Engineer: The target is carbonic anhydrase from Phascolarctobacterium: MATLLQEILTNNHEFLANNKCTKEISKYPQKKFALLTCMDTRLVELINKALGIHRGDAKIIQNAGTSLIGEMGETVKSLLLTIYVFDIKEIFIVGHYDCGVALTSSKDILHNMRSRGVSEQQLKLIEKDFQVWLDPYTDPAKNVLTVIKKLKANPFIPNDIPIHGLIIDPHTGKLDLLADGYKET

The starting minibinder is: MSAVEEIIRDVREAIKRFPGVAKDLLKNVEKVLDAYKKAKERGDLERAREEREHIIESLERGINYFAYYGEVEKVKVLENFLKRVKEEL

Analyst: All structures and binding changes here are computed predictions, not experimental observations.

Engineer: The first round is F66G, in the binder's third helix. What's the verdict: tighter, looser, or the same binding?

Analyst: Looser, by prediction. F66 rests against the target's L103, and with glycine there the binder has no reliable placement. Removing the ring probably costs a hydrophobic contact, and glycine also tends to destabilize helices. The starting design remains the parent, the one we build on and compare against.

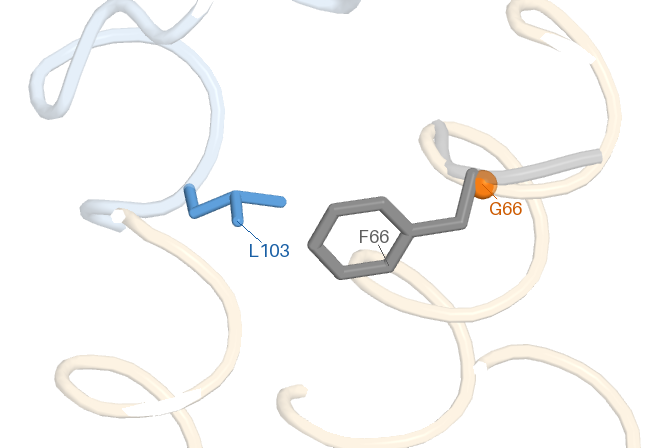
F66G beside target L103, with the old side chain in gray, the new residue in orange and the target in blue. Only one of the repeated predictions is pictured each time, with dashes for its possible hydrogen bonds; a bond that most other predictions lack is treated as absent in the text.

Engineer: What would you expect from R47Y, E51D, H54N and R61K together, all in helix 3?

Analyst: Expect much weaker binding, so the parent stays. In the parent, R47 forms a salt bridge with target E120, though it also lies near the like charge of target R114. E51 only grazes target H111. H54 sits against target K107 and H111 and hydrogen-bonds to D108, while R61 hydrogen-bonds to the target backbone at A102, L134 and Y137. The variant's position is uncertain, and the loss can't be assigned to any one replacement.

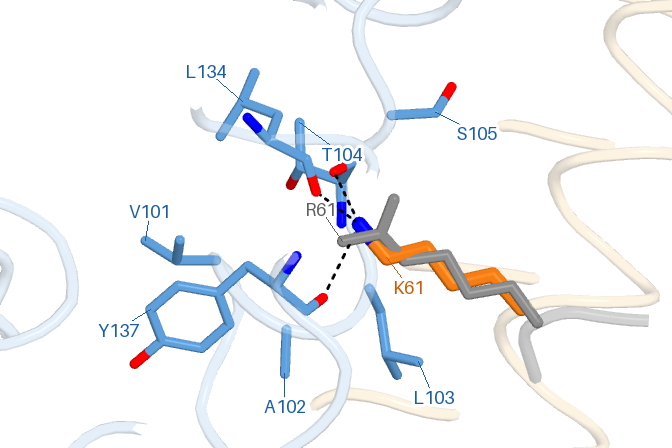
R61K with nearby target residues, including A102, L134 and Y137.

Engineer: How does R61F alone affect the thermodynamic favourability of binding?

Analyst: It goes down sharply in the prediction, and R61 stays. Arginine ends in a guanidinium group that can donate hydrogen bonds to backbone carbonyls, which suits the target's A102, L134 and Y137. Phenylalanine offers bulk but no donors. No dependable complex emerges, so it is an inference that losing those bonds causes the drop.

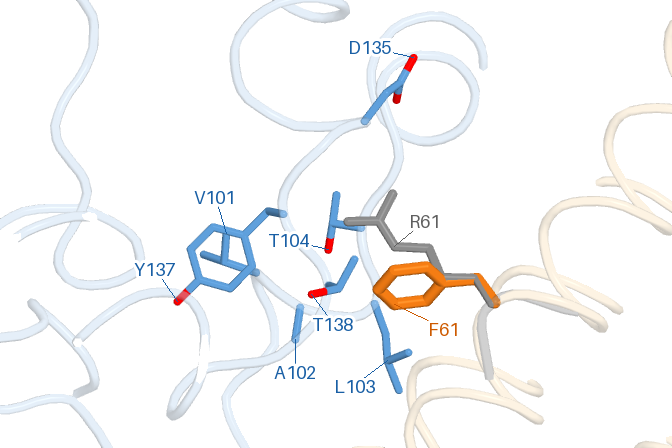
R61F laid onto the parent's pose, near target A102, L103, D135 and Y137.

Engineer: Is the binder worse than the parent after H54S?

Analyst: Yes, it is predicted to bind far worse, so we retain H54. The histidine ring does two jobs, lying against target K107 and H111 while hydrogen-bonding to D108 on the same target helix. Serine's contacts can't be established, but it is probably too short to fill that space or reach the same partner.

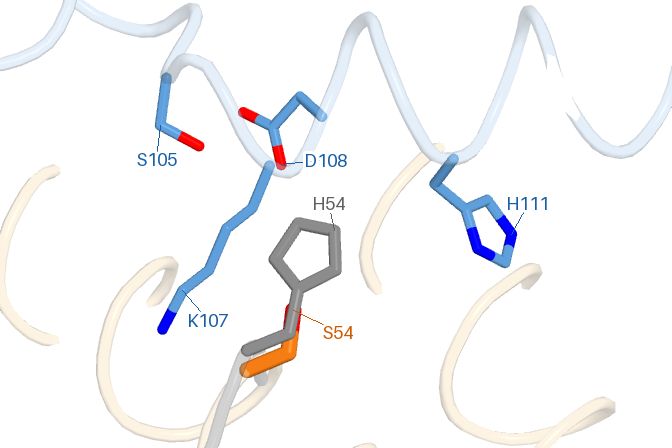
H54S with target S105, K107, D108 and H111.

Engineer: Give me a call on V32E, R61V, Y65I and Y68Q together: keep, cut, or indifferent?

Analyst: Cut; predicted binding worsens greatly. V32, in the binder's second helix, touches target H111. In helix 3, Y65 lies across target A102, L103, D139 and P140, and Y68 meets target D139 and K142. The set puts a charge at a packing position, removes two aromatic rings and takes away R61's donors. Losing R61 could be enough, given R61F, but the effects aren't separable and the new interface is unresolved.

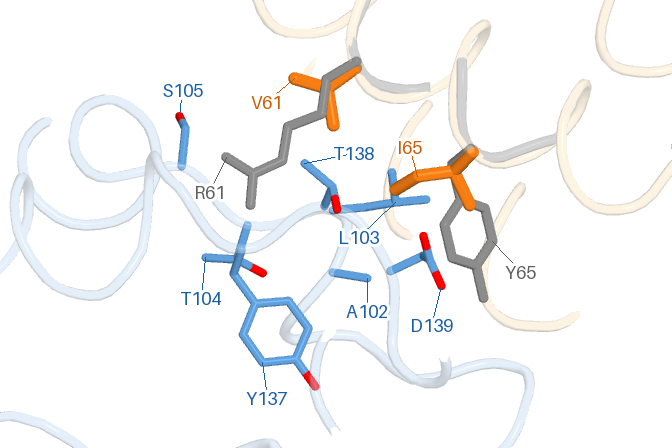
Y65I and R61V laid onto the parent's pose, near target A102, L103, Y137 and D139.

Engineer: Does L25K, in helix 2, make binding tighter, looser, or the same?

Analyst: Looser, as modelled, so the leucine stays. L25 makes only glancing contact with target L103, and the lysine variant can't be placed with confidence. So light a contact doesn't explain much. A charge may be unwelcome beside that hydrophobic residue, or the leucine may support the binder's own fold.

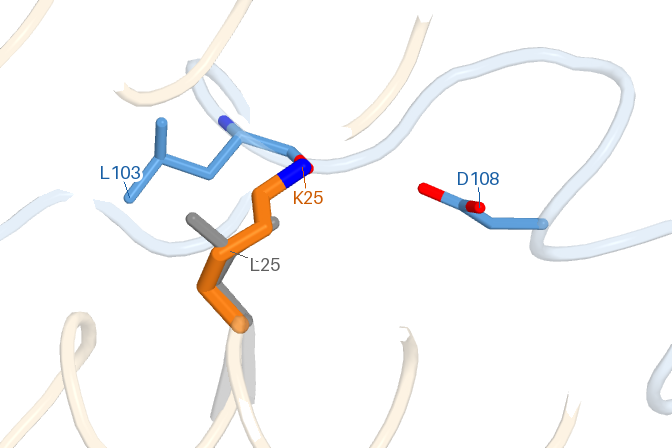
L25K with target L103 and D108.

Engineer: What should I expect from H54Y?

Analyst: Much weaker binding is likely, and the parent is unchanged. Tyrosine has a ring and a hydrogen-bonding group, as histidine does, yet it gives no trustworthy arrangement against target K107, D108 and H111. Since both the smaller serine and the larger tyrosine fare badly, I infer that the site depends on histidine's size and the placement of its nitrogens.

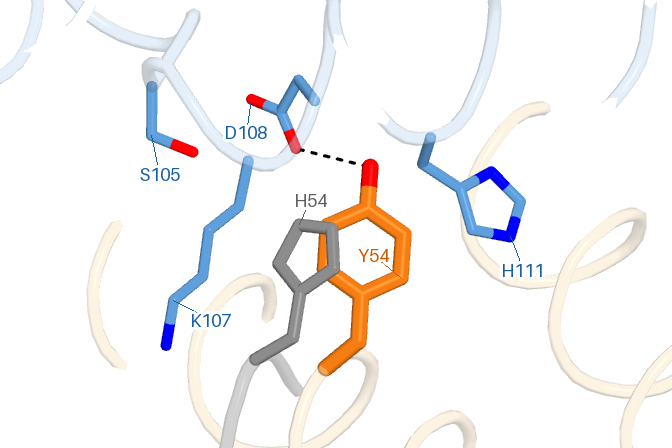
H54Y beside target S105, K107, D108 and H111.

Engineer: Does S58K, in helix 3, make binding more or less favourable?

Analyst: Less favourable, according to the prediction, so S58 remains. The serine just brushes target D108. A lysine might seem a natural partner for that aspartate, but there is no reliable structure to support a salt bridge. Position 58 lies between the binder's H54 and R61, so a long, positive side chain could crowd them or repel the arginine. The contacts don't settle the cause.

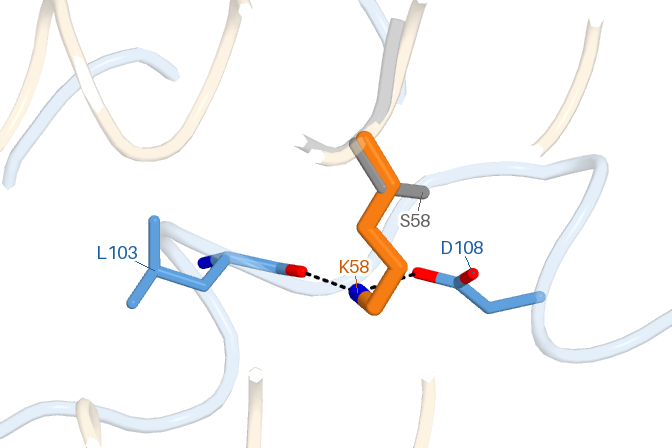
S58K with target L103 and D108.

Engineer: Take N28S, V32I, E53G and R61E together. Is that a worse binder than the parent?

Analyst: Yes, far worse by prediction, and none of them carries forward. N28 lightly contacts target D108 and N112, V32 leans on target H111, and E53 has no consistent target partner. Where the variant sits is unclear. R61E is a plausible cause, because a carboxylate can't donate hydrogen bonds to backbone carbonyls, but glycine could also weaken helix 3, and this round isolates neither.

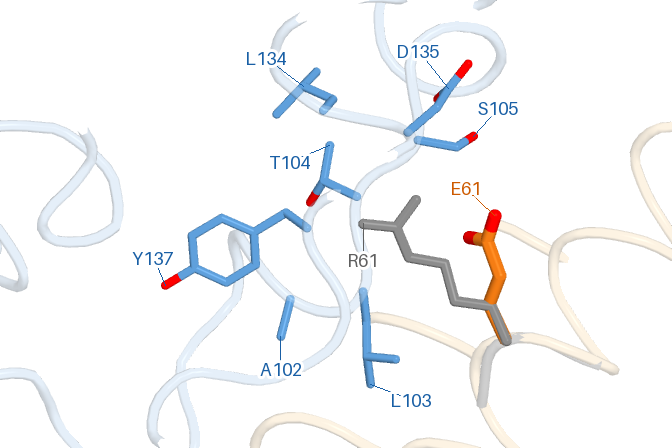
R61E laid onto the parent's pose, near target A102, L134, D135 and Y137.

Engineer: What's your call on Y68R: keep, cut, or indifferent?

Analyst: Keep; predicted binding improves. Near the end of helix 3, the tyrosine lies against target D139 and K142. Arginine trades that packing for a hydrogen bond to the backbone of T138, in a target loop. Its reach and donor groups probably suit the exposed backbone, and its charge may be welcome near D139. The Y68R design becomes the parent.

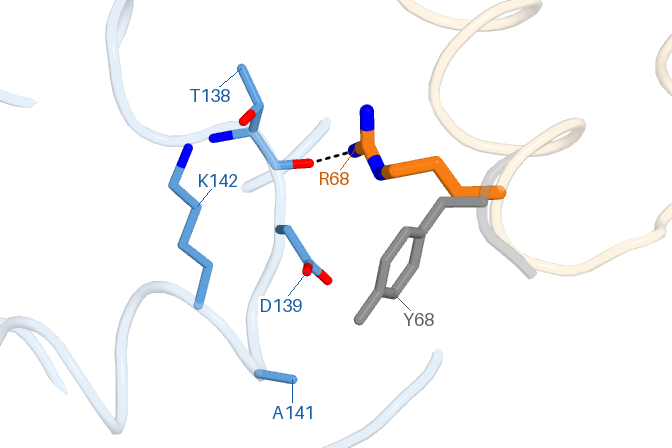
Y68R with target T138, D139, A141 and K142.

Engineer: On that parent, what's the verdict on V21A, E51K, G62F and F66Y?

Analyst: Much looser in the prediction, so we carry only Y68R. V21 hydrogen-bonds through its backbone to target D98 and nestles against D98, C99 and L103. E51 skims target H111, while G62 skims target L103, the residue F66 also contacts. The variant has no well-defined binding mode. Alanine may lose packing, and extra bulk at 62 and 66 may crowd L103, but the individual effects are unknown.

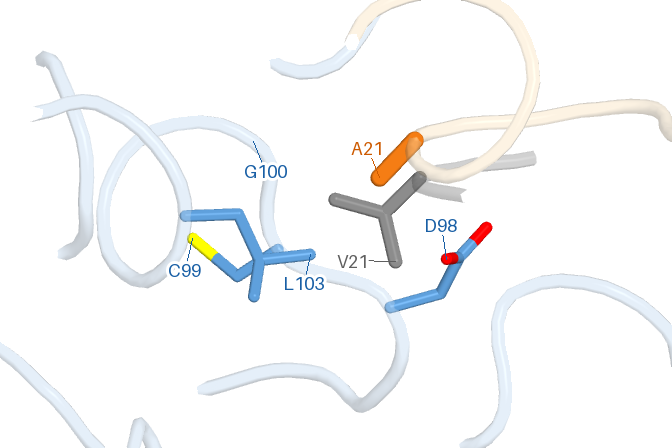
V21A with target D98, C99, G100 and L103.

Engineer: What would you expect if N28Q were made in helix 2?

Analyst: Expect stronger binding. Asparagine hardly reaches target D108 and N112, whereas glutamine settles against D108 and hydrogen-bonds to N112. Both carry an amide, so the extra methylene probably brings that group within range. The parent now has N28Q and Y68R.

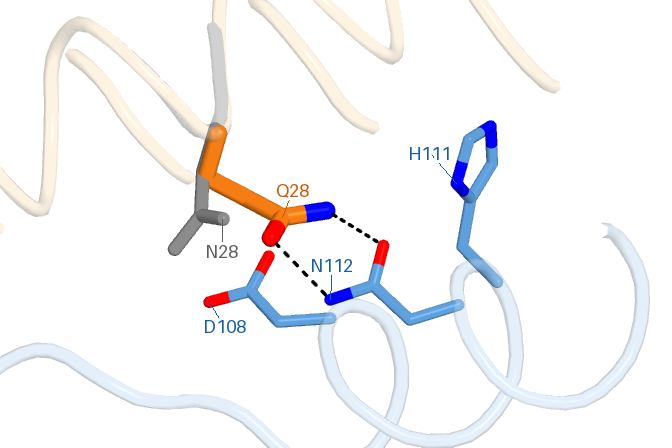
N28Q with target D108, H111 and N112.

Engineer: How is the favourability of binding affected by H54K?

Analyst: The computed favourability falls steeply, so H54 stays. Lysine could in principle pair with target D108, but it lacks the flat ring that fits against target K107 and H111, and it brings a positive charge toward K107. That is inference, since its contacts are uncertain, though it agrees with serine and tyrosine also being poor substitutes.

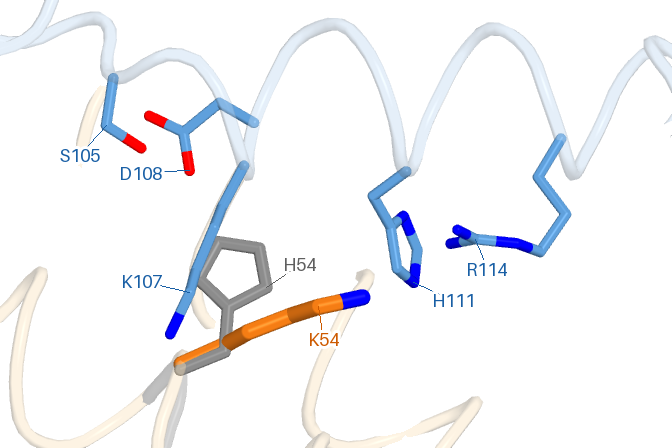
H54K laid onto the parent's pose, near target K107, D108, H111 and R114.

Engineer: Does Q28T leave the binder worse than the parent?

Analyst: Yes, it is predicted to bind worse, and Q28 is retained. Threonine still touches target D108 but loses the hydrogen bond to N112. Elsewhere, the binder's R68 gains contact with target D139, which doesn't make up the difference. Like asparagine, threonine is polar but shorter than glutamine, which again suggests that reach matters here.

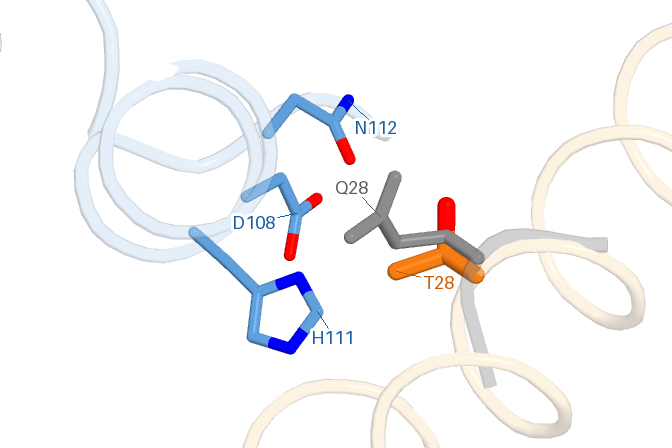
Q28T beside target D108, H111 and N112.

Engineer: Give me a call on I15A, V21S, A35S and V77A together.

Analyst: Keep; modelled binding improves, and all four join the parent. In helix 2, S21 retains the backbone hydrogen bond and packing with target D98 and adds a side-chain hydrogen bond to it, while giving up valine's contacts with C99 and L103. S35 packs against target H111 and hydrogen-bonds to it, where alanine scarcely made contact. Positions 15 and 77, in helices 1 and 4, have no steady target contact before or after.

Elsewhere, R61 gains a hydrogen bond to the backbone of target D135, and Y65 gains one to the backbone of target D98, along with packing against P140. The serine hydroxyls are a plausible source of the gain, but no replacement is tested alone.

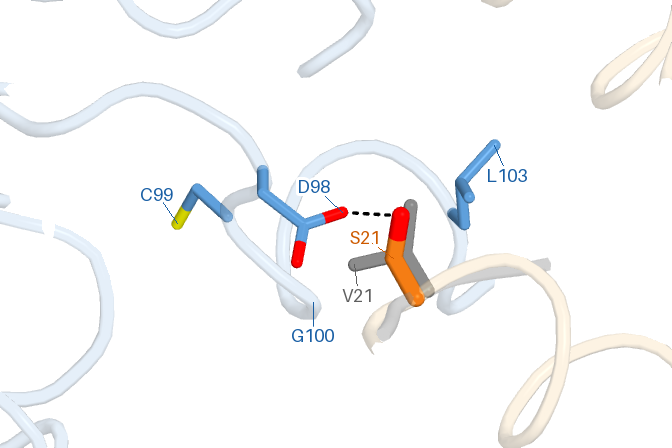
V21S with target D98, C99, G100 and L103.

Engineer: Which design is best overall?

Analyst: The one carrying I15A, V21S, N28Q, A35S, Y68R and V77A. It is predicted to bind far better than the start, and its interface is modelled with confidence. Its sequence is: MSAVEEIIRDVREAAKRFPGSAKDLLKQVEKVLDSYKKAKERGDLERAREEREHIIESLERGINYFARYGEVEKVKALENFLKRVKEEL

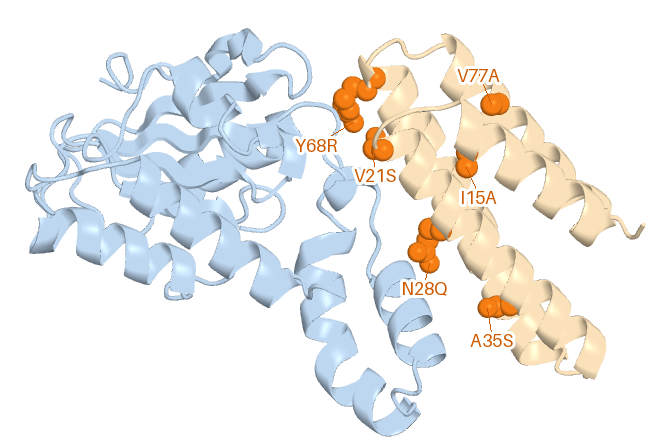
The whole final complex, with the target in pale blue, the binder in pale orange and the side chains that differ from the start as orange spheres.

Engineer: So what does this target want from a binder?

Analyst: The predictions favor an interface built on helices 2 and 3, with the clearest requirements at H54 and R61. Histidine supplies a compact, hydrogen-bonding ring against target K107, D108 and H111. Arginine supplies donors to the target backbone, at A102, T104, L134, D135 and Y137 in the final complex.

Aromatic side chains provide packing nearby: Y65 and F66 cover target L103, and Y69 meets target Y97 and hydrogen-bonds to D139. The binder's R47 and E57 form salt bridges with target E120 and K107, respectively. Of these positions, only 66 is tested alone. Arginine is favored over tyrosine at 68, although its bond to target T138 isn't among the final design's main contacts.

On helix 2, the predictions favor polar groups that reach their partners, most clearly glutamine at 28 for target N112. Serines at 21 and 35 suit target D98 and H111 as part of a combined change, with V32 also resting against H111.

They disfavor replacing H54 or R61, stripping the ring from 66, shortening Q28, and putting lysine at 25 or 58. Near target D108, a well-placed ring or amide is favored over simply adding a positive charge.